User: What surface does this antibody Fv cover on its target, immunity protein 21 of a Micromonosporaceae polymorphic toxin system?

Target: MRSVQSLGGPLILLPYDAVRSWTGSCGPGGEDEVDEEETEYWRVSELVRDYAEPVDAAGVQALVLANGRAPTAFMADLGLLVQVLAHGGRTPPLDRAREVLPRLEPARVTEWSCGGPGLLFDSARCGRGVHDGDGLPVALPAGRYRVSSGYWLPADDTDSSLALTTVEWLP

Starting Fv: VH: QVQLQQSGADLVRPGASVKLSCTASGFFFNLPFTHWVKQRPEQGLEWIGRIDPEIGRIKYAPKFQDKATLTADTSSNTAYLQLSSLTSEDTAVYYCGRHGHIESWGQGTTLTVSS VL: DIVMTQSQKLMSTSVGDRVSITCKASQIVDDRVAWYQQKPGQSPKPLIYLAKHRNTGVPDRFTGSGSGTDFTLTINNVQSDDLADYFCLQSSKSPYTFGAGTKLELK

In silico complex, binder last:
């Protein structure tokens, strides 16, 4: 199963046609010499704390995920982004995510206007240097979505610890 | 939440160097930034610097630029503060903190520099 | 360097009161101000980030306000457990700088 992770910063989901407009940790023209506190990478990192959040960026509404260091995969049949915070037990984490999702009460629910099929990638990257192999494809049609985020945190190491984010199309 | 565990108290001689550690456990929420802060009763809290191993950038407060060296080992989720040429002015509690607004703090490491 | 000034070093109050602790920046820091509580022998506990947002687990009686240069931490319905030092931090521009603190004590 394909996944994406950062070294600790948030992951950003942008439609493919907006990726090159993302400045990340660079300046507006791709400069390397910028005050870090004024970069888009820093801005989204300040806005996204515990859960997935929609954020205006690169001319669209991006979806930004916390926990970017965790390997993150997309289960398209469930509309589910799975972040593996820790491995536990013998069940593969993605199989476990499928099992526990119906039992999870989301802690954060919001709405997101998805700009179309896109790429989930390390928000620190300057988008002009981001290629399809540098991220995780997330093939969602353009439209409105309900985004629900929550944690599955077992009391011991007999199960995996997961951050789960569902994206559910809204008619 | 992130839990930050710092290395234990240390007693060192003037002129020596010391390397303090800060290990993150649990799950990470946002930026991997590790900040270091010095606290002395009469001088309050002083920001030493931060390290972002994500992009390989380090920023020091000018006051600490020749005193402190920040490093990180992302495989062990550990950040380090090395202090060189120790003097009595370096006696303090040193904290690590995570994120741009320093929202998670370690328990602190007491460093005593004494002959 | 940006100086963060907390004009009152010590404030006395009673349980149930409302207390406002102020912090003034020497230059514009927009909303990049955080507030911390520190009790003796403990590390600072984060209360507020980005001037007005409560950190996880912080009671609703703690509120932050202000922008630009003037910032306020308000504690409504003060509890005996709120006896501590309180200080601000600006993270708008390096070096990041802390206020000198305001000690809150109960009468």
């Amino acid at each position: 199963m394909r996944s994406v992770q950062s070294l600790g910063g948030p992951l950003i989901l942008l439609p493919y046609d907006a990726v090159r407009s993302w400045t990340g940790s660079c300046g507006p023209g791709g400069e390397d010499e910028v005050d870090e506190e004024e970069t888009e990478y820093w801005r989204v990192s300040e806005l996204v704390r515990d859960y997935a959040e929609p954020v205006d960026a690169a001319g669209v509404q991006a979806l930004v995920l916390a926990n970017g260091r965790a390997p993150t995969a997309f289960m398209a049949d469930l509309g589910l982004l799975v972040q593996v915070l820790a491995h536990g037990g013998r069940t593969p984490p993605l199989d476990r995510a499928r099992e526990v999702l119906p039992r999870l009460e989301p802690a954060r629910v919001t709405e997101w206007s998805c700009g179309g099929p896109g790429l989930l990638f390390d928000s620190a990257r300057c988008g002009r240097g981001v290629h399809d192999g540098d991220g995780l494809p997330v093939a969602l049609p353009a439209g409105r979505y309900r985004v629900s985020s929550g944690y599955w945190l077992p009391a011991d190491d007999t199960d995996s610890s997961l951050a789960l984010t569902t994206v559910e199309w809204l008619p | 939440q992130v839990q930050l565990q710092q290395s234990g108290a240390d007693l060192v001689r003037p002129g020596a160097s010391v390397k303090l550690s800060c290990t993150a456990s649990g799950f990470f929420f946002n930026l991997p930034f590790t900040h270091w802060v010095k606290q002395r009763p009469e001088q309050g809290l002083e920001w030493i610097g931060r390290i972002d191993p994500e992009i390989g950038r380090i920023k020091y407060a000018p006051k600490f630029q020749d005193k402190a060296t920040l490093t990180a080992d992302t495989s062990s989720n550990t950040a380090y503060l090395q202090l060189s040429s120790l003097t009595s002015e370096d006696t303090a509690v040193y904290y690590c903190g995570r994120h741009g607004h320093i929202e998670s703090w370690g328990q602190g490491t007491t460093l005593t520099v004494s002959s | 360097d940006i100086v963060m000034t907390q004009s009152q070093k010590l404030m006395s109050t009673s349980v149930g009161d409302r207390v406002s602790i102020t912090c003034k920046a020497s230059q514009i820091v927009d909303d990049r101000v955080a507030w911390y509580q520190q009790k003796p022998g403990q590390s600072p506990k984060p209360l507020i980030y980005l001037a007005k947002h409560r950190n996880t687990g912080v009671p609703d009686r703690f509120t932050g306000s202000g922008s630009g240069t003037d910032f306020t931490l308000t504690i409504n319905n003060v509890q005996s457990d709120d006896l501590a030092d309180y200080f601000c931090l600006q993270s708008s521009k390096s070096p990041y700088t802390f206020g000198a603190g305001t000690k809150l004590e109960l009468k």

Model: It covers a helical patch, with acidic Glu36, Glu37 and Glu46 around aromatic Tyr41 and Trp42, plus loops including Ser6 to Gly9. All structures and binding changes here are computed, not measured. Binder residues carry HC or LC for heavy or light chain, and unprefixed residues are the target's. Numbering is sequential along each chain. The reference is the best design so far.

User: I'm worried LC Ser94Gly might wreck binding. Should I be?

Model: No, predicted binding is about the same. Serine and glycine both only graze Glu37 from CDR-L3, so the hydroxyl seems dispensable here. The starting Fv remains the reference.

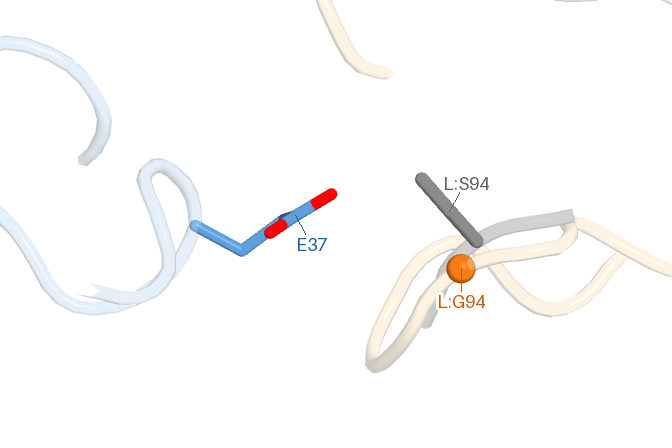
LC Ser94Gly beside Glu37, with the old side chain gray, the new orange and target residues blue. These views use one predicted model apiece and draw its polar contacts as dashes; the discussion ignores those that don't recur across predictions.

User: Any binding benefit from HC His99Arg?

Model: Yes, a predicted benefit, making this the reference. In CDR-H3, histidine hydrogen-bonds to the Ser45 backbone, while arginine also reaches the backbones of Glu46 and Val48. Its length and extra donors probably outweigh the nearby positive charge of Arg49.

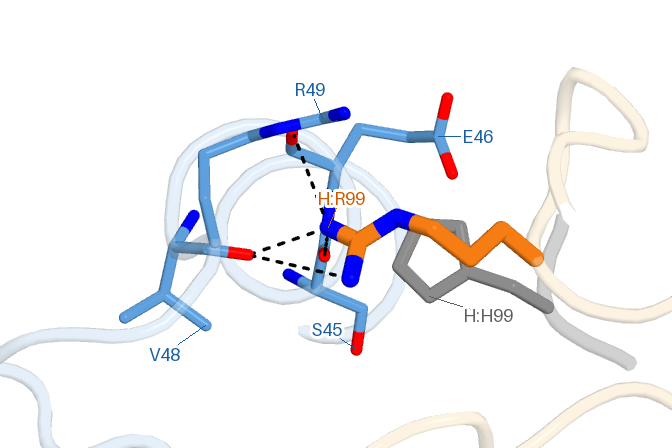
HC His99Arg with Ser45, Glu46, Val48 and Arg49.

User: Up, down or flat: how does HC Phe28Gln/Arg50Asp affect binding?

Model: Far down in the prediction, so both are dropped. In CDR-H1, HC Phe28 rests against Tyr151, whereas glutamine finds no lasting partner. In CDR-H2, HC Arg50 lies against Trp42 and forms salt bridges with Glu36 and Glu37; aspartate pairs with Arg49 instead, and the pose shifts. Charge reversal is a plausible cause, but neither mutation is tested alone.

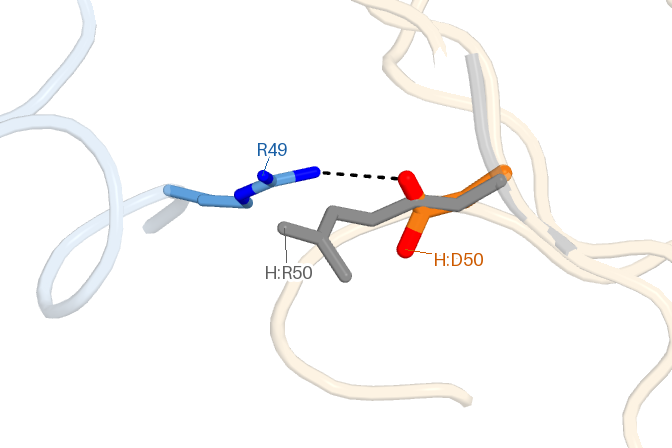
HC Arg50Asp near Arg49, with the old binder overlaid on the new pose.

User: Would ordering HC Pro32Gln give me a better binder?

Model: No, it is expected to be far worse, and the reference stays. This CDR-H1 proline sits against Gly9. With glutamine the binder cannot be placed reliably, so there are no new contacts to interpret.

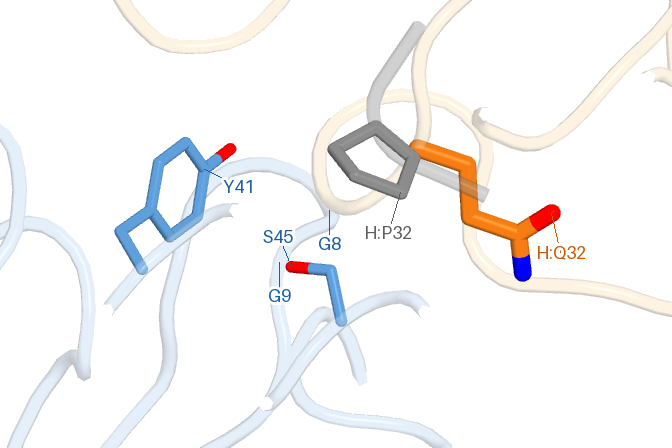
HC Pro32Gln overlaid on the earlier pose, with Gly8, Gly9, Tyr41 and Ser45.

User: Where does LC Tyr96Phe land relative to the reference?

Model: Above it in predicted binding, so it takes over. The CDR-L3 ring still meets Glu37 and Trp42 but gives up its hydrogen bond to Glu37. The ring appears sufficient, though the contacts don't explain the gain.

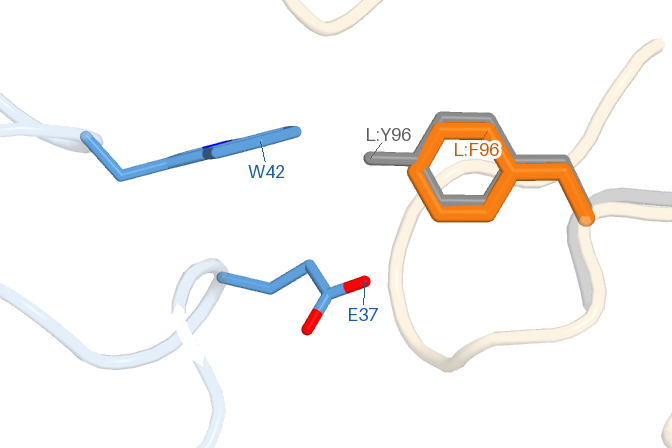
LC Tyr96Phe with Glu37 and Trp42.

User: Is binding gained or reduced with HC Arg99His?

Model: Reduced, as modelled, so arginine stays. Histidine keeps the bond to the Ser45 backbone but loses those to Glu46 and Val48, and HC Gly100 and HC His101 lose their backbone bonds to Glu46. This supports the idea that arginine's reach secures the loop.

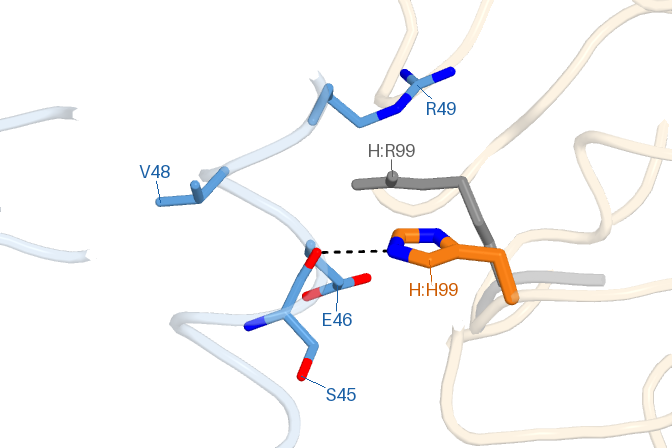
HC Arg99His with Ser45, Glu46, Val48 and Arg49.

User: Should I worry about HC Pro32Gln on the current reference?

Model: Yes, binding is again predicted to worsen sharply, and proline stays. Here it touches both Gly9 and Tyr41, while glutamine again yields no trustworthy pose. Proline's compact, rigid ring may shape the loop to fit.

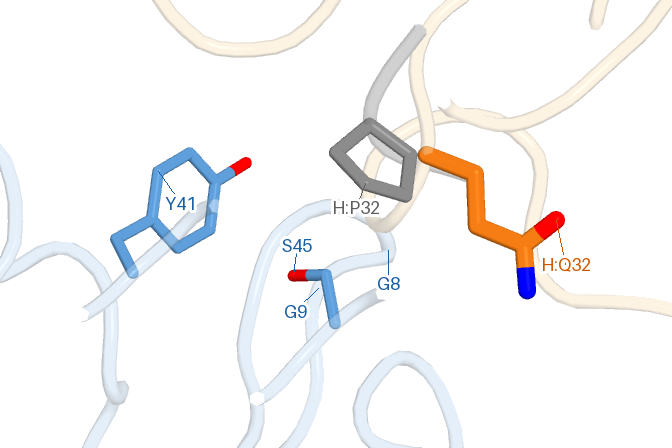
HC Pro32Gln superimposed on the earlier pose, beside Gly8, Gly9, Tyr41 and Ser45.

User: Any benefit from LC Ser94Glu?

Model: None. It's a large predicted liability and is discarded. In this reference the serine hydrogen-bonds to Glu37. Glutamate bonds through its backbone but puts a negative charge beside Glu37, which loses its salt bridge with HC Arg50 and its packing with LC Phe96. Repulsion likely contributes.

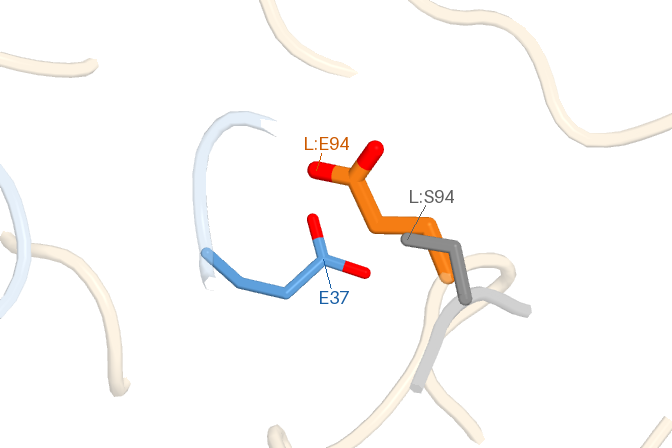
LC Ser94Glu beside Glu37.

User: Up, down or flat for HC Glu54Arg?

Model: Down, by a large computed margin, so the reference holds. The CDR-H2 glutamate hydrogen-bonds to the backbones of Leu7, Gly8 and Gly9, despite sitting near acidic Asp122. Arginine touches Leu7 and Gly8 and bonds to Tyr41, but loses those backbone bonds. Fit against this loop seems to matter more than opposite charge.

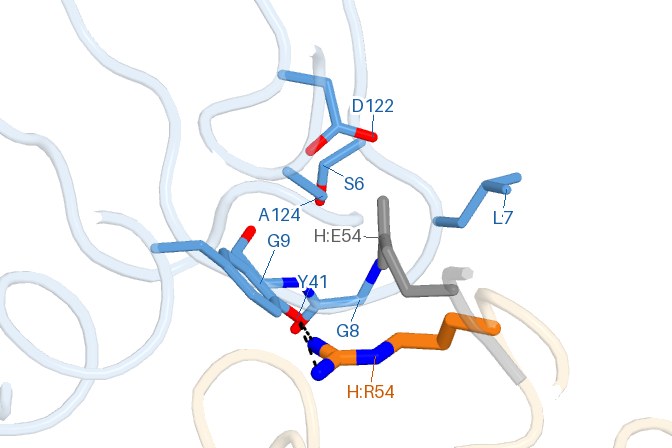
HC Glu54Arg with Ser6 to Gly9, Tyr41, Asp122 and Ala124.

User: Would ordering HC Phe27Lys/LC Asn55Ser get me a better binder?

Model: No, a predicted equivalent, so neither is kept. In CDR-H1, phenylalanine's packing against Leu85 and Ala86 gives way to lysine touching Leu153 and hydrogen-bonding to Ser161 and the Pro154 backbone, possibly an even trade. LC position 55, in CDR-L2, only brushes Arg49 either way.

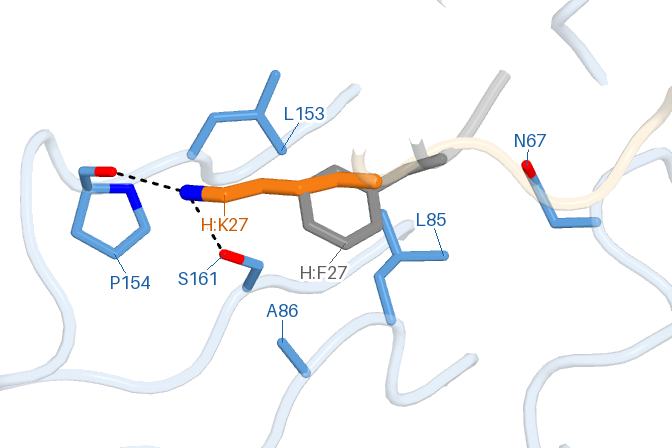
HC Phe27Lys with Leu85, Ala86, Leu153, Pro154 and Ser161.

User: Where does LC Ser94Asn land against the reference?

Model: Below it in the prediction, so serine stays. Both residues hydrogen-bond to Glu37, but with asparagine LC Phe96 loses its packing there. Given the glycine and glutamate results, space may be tight.

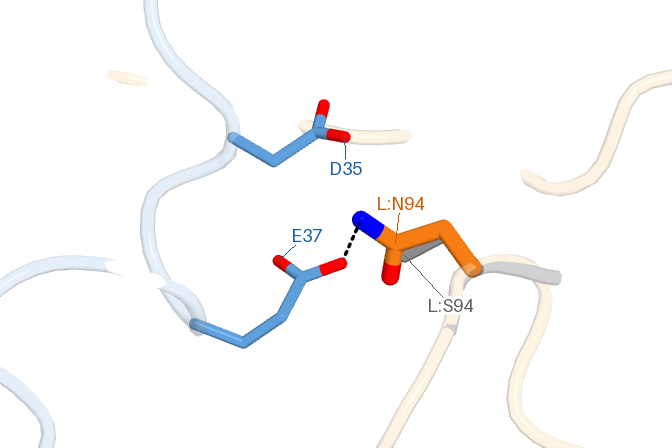
LC Ser94Asn with Asp35 and Glu37.

User: Is binding gained or reduced with HC Gly100Asn?

Model: Gained, as computed, and this design becomes the reference. The CDR-H3 glycine offers only a backbone bond to Glu46. Asparagine bonds to the Trp42 backbone and nestles against Trp42, Ser45 and Glu46, apparently filling unused space. Glu46 also gains a salt bridge with LC Arg32, though it loses its bond to the HC His101 backbone.

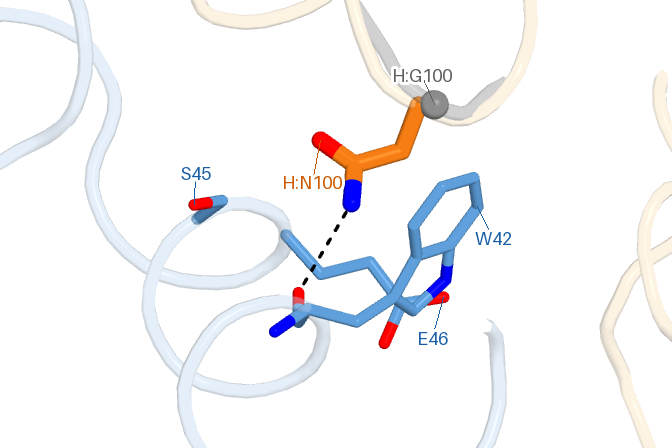
HC Gly100Asn with Trp42, Ser45 and Glu46.

User: I'm worried HC Pro53Thr/Glu54Asn might wreck binding. Should I be?

Model: No, it is predicted to enhance binding, and both join the reference. Threonine, like proline, hardly reaches Leu7. Asparagine keeps glutamate's bonds to the Leu7 and Gly8 backbones, loses the one to Gly9, and adds bonds to Tyr41 and Asp122. Replacing repulsion at Asp122 with a hydrogen bond plausibly helps, but the credit belongs to the pair.

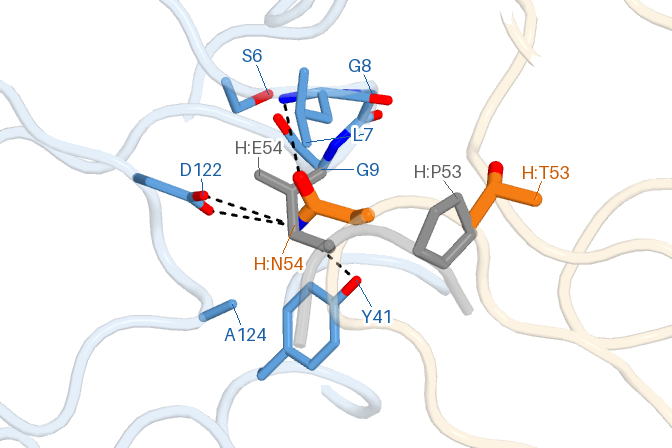
HC Pro53Thr/Glu54Asn with Ser6 to Gly9, Tyr41, Asp122 and Ala124.

User: Any binding benefit from HC Phe29Tyr?

Model: No predicted benefit or harm, so the reference stands. This CDR-H1 phenylalanine lies against Asp50 and Tyr151, whereas tyrosine only skims Asn67 and Arg69. LC Arg32 gains packing with Glu46, but whether that compensates is unclear.

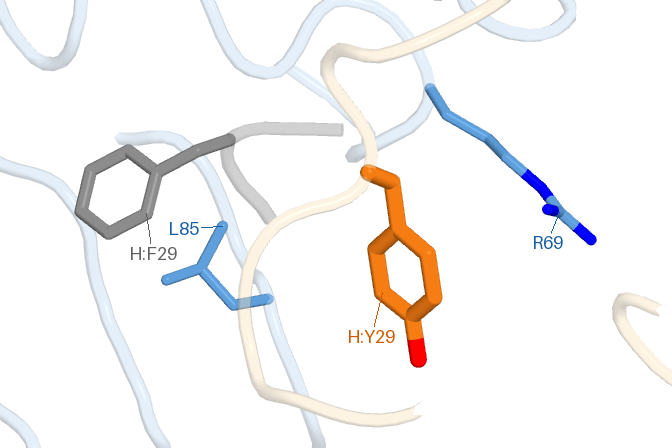
HC Phe29Tyr near Arg69 and Leu85, with the old binder overlaid on the new pose.

User: Which design is best overall?

Model: The one with HC Pro53Thr/Glu54Asn/His99Arg/Gly100Asn and LC Tyr96Phe. It is predicted to bind far better than the start, with a confidently modelled interface.

Its sequence: VH: QVQLQQSGADLVRPGASVKLSCTASGFFFNLPFTHWVKQRPEQGLEWIGRIDTNIGRIKYAPKFQDKATLTADTSSNTAYLQLSSLTSEDTAVYYCGRRNHIESWGQGTTLTVSS VL: DIVMTQSQKLMSTSVGDRVSITCKASQIVDDRVAWYQQKPGQSPKPLIYLAKHRNTGVPDRFTGSGSGTDFTLTINNVQSDDLADYFCLQSSKSPFTFGAGTKLELK

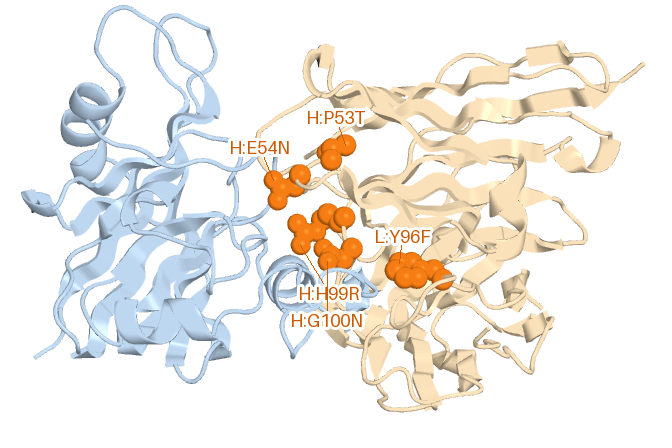
The final complex, with the target pale blue, the binder pale orange and side chains that differ from the start as orange spheres.

User: So what does this target want from a binder?

Model: The predictions favor side chains that hydrogen-bond to the target's backbone between Trp42 and Val48, namely arginine at HC 99 and asparagine at HC 100. They favor phenylalanine over tyrosine at LC 96 against Trp42, proline at HC 32 against Gly9, and neutral asparagine at HC 54 near Asp122, tested only with HC Thr53. The best design also keeps aromatic HC Phe33 on Tyr41 and Trp42, and positive HC Arg50 on Glu36 and Glu37.

They disfavor glutamine at HC 32, arginine at HC 54, the HC Phe28Gln/Arg50Asp pair, and enlarging LC Ser94, especially to an acid beside Glu37.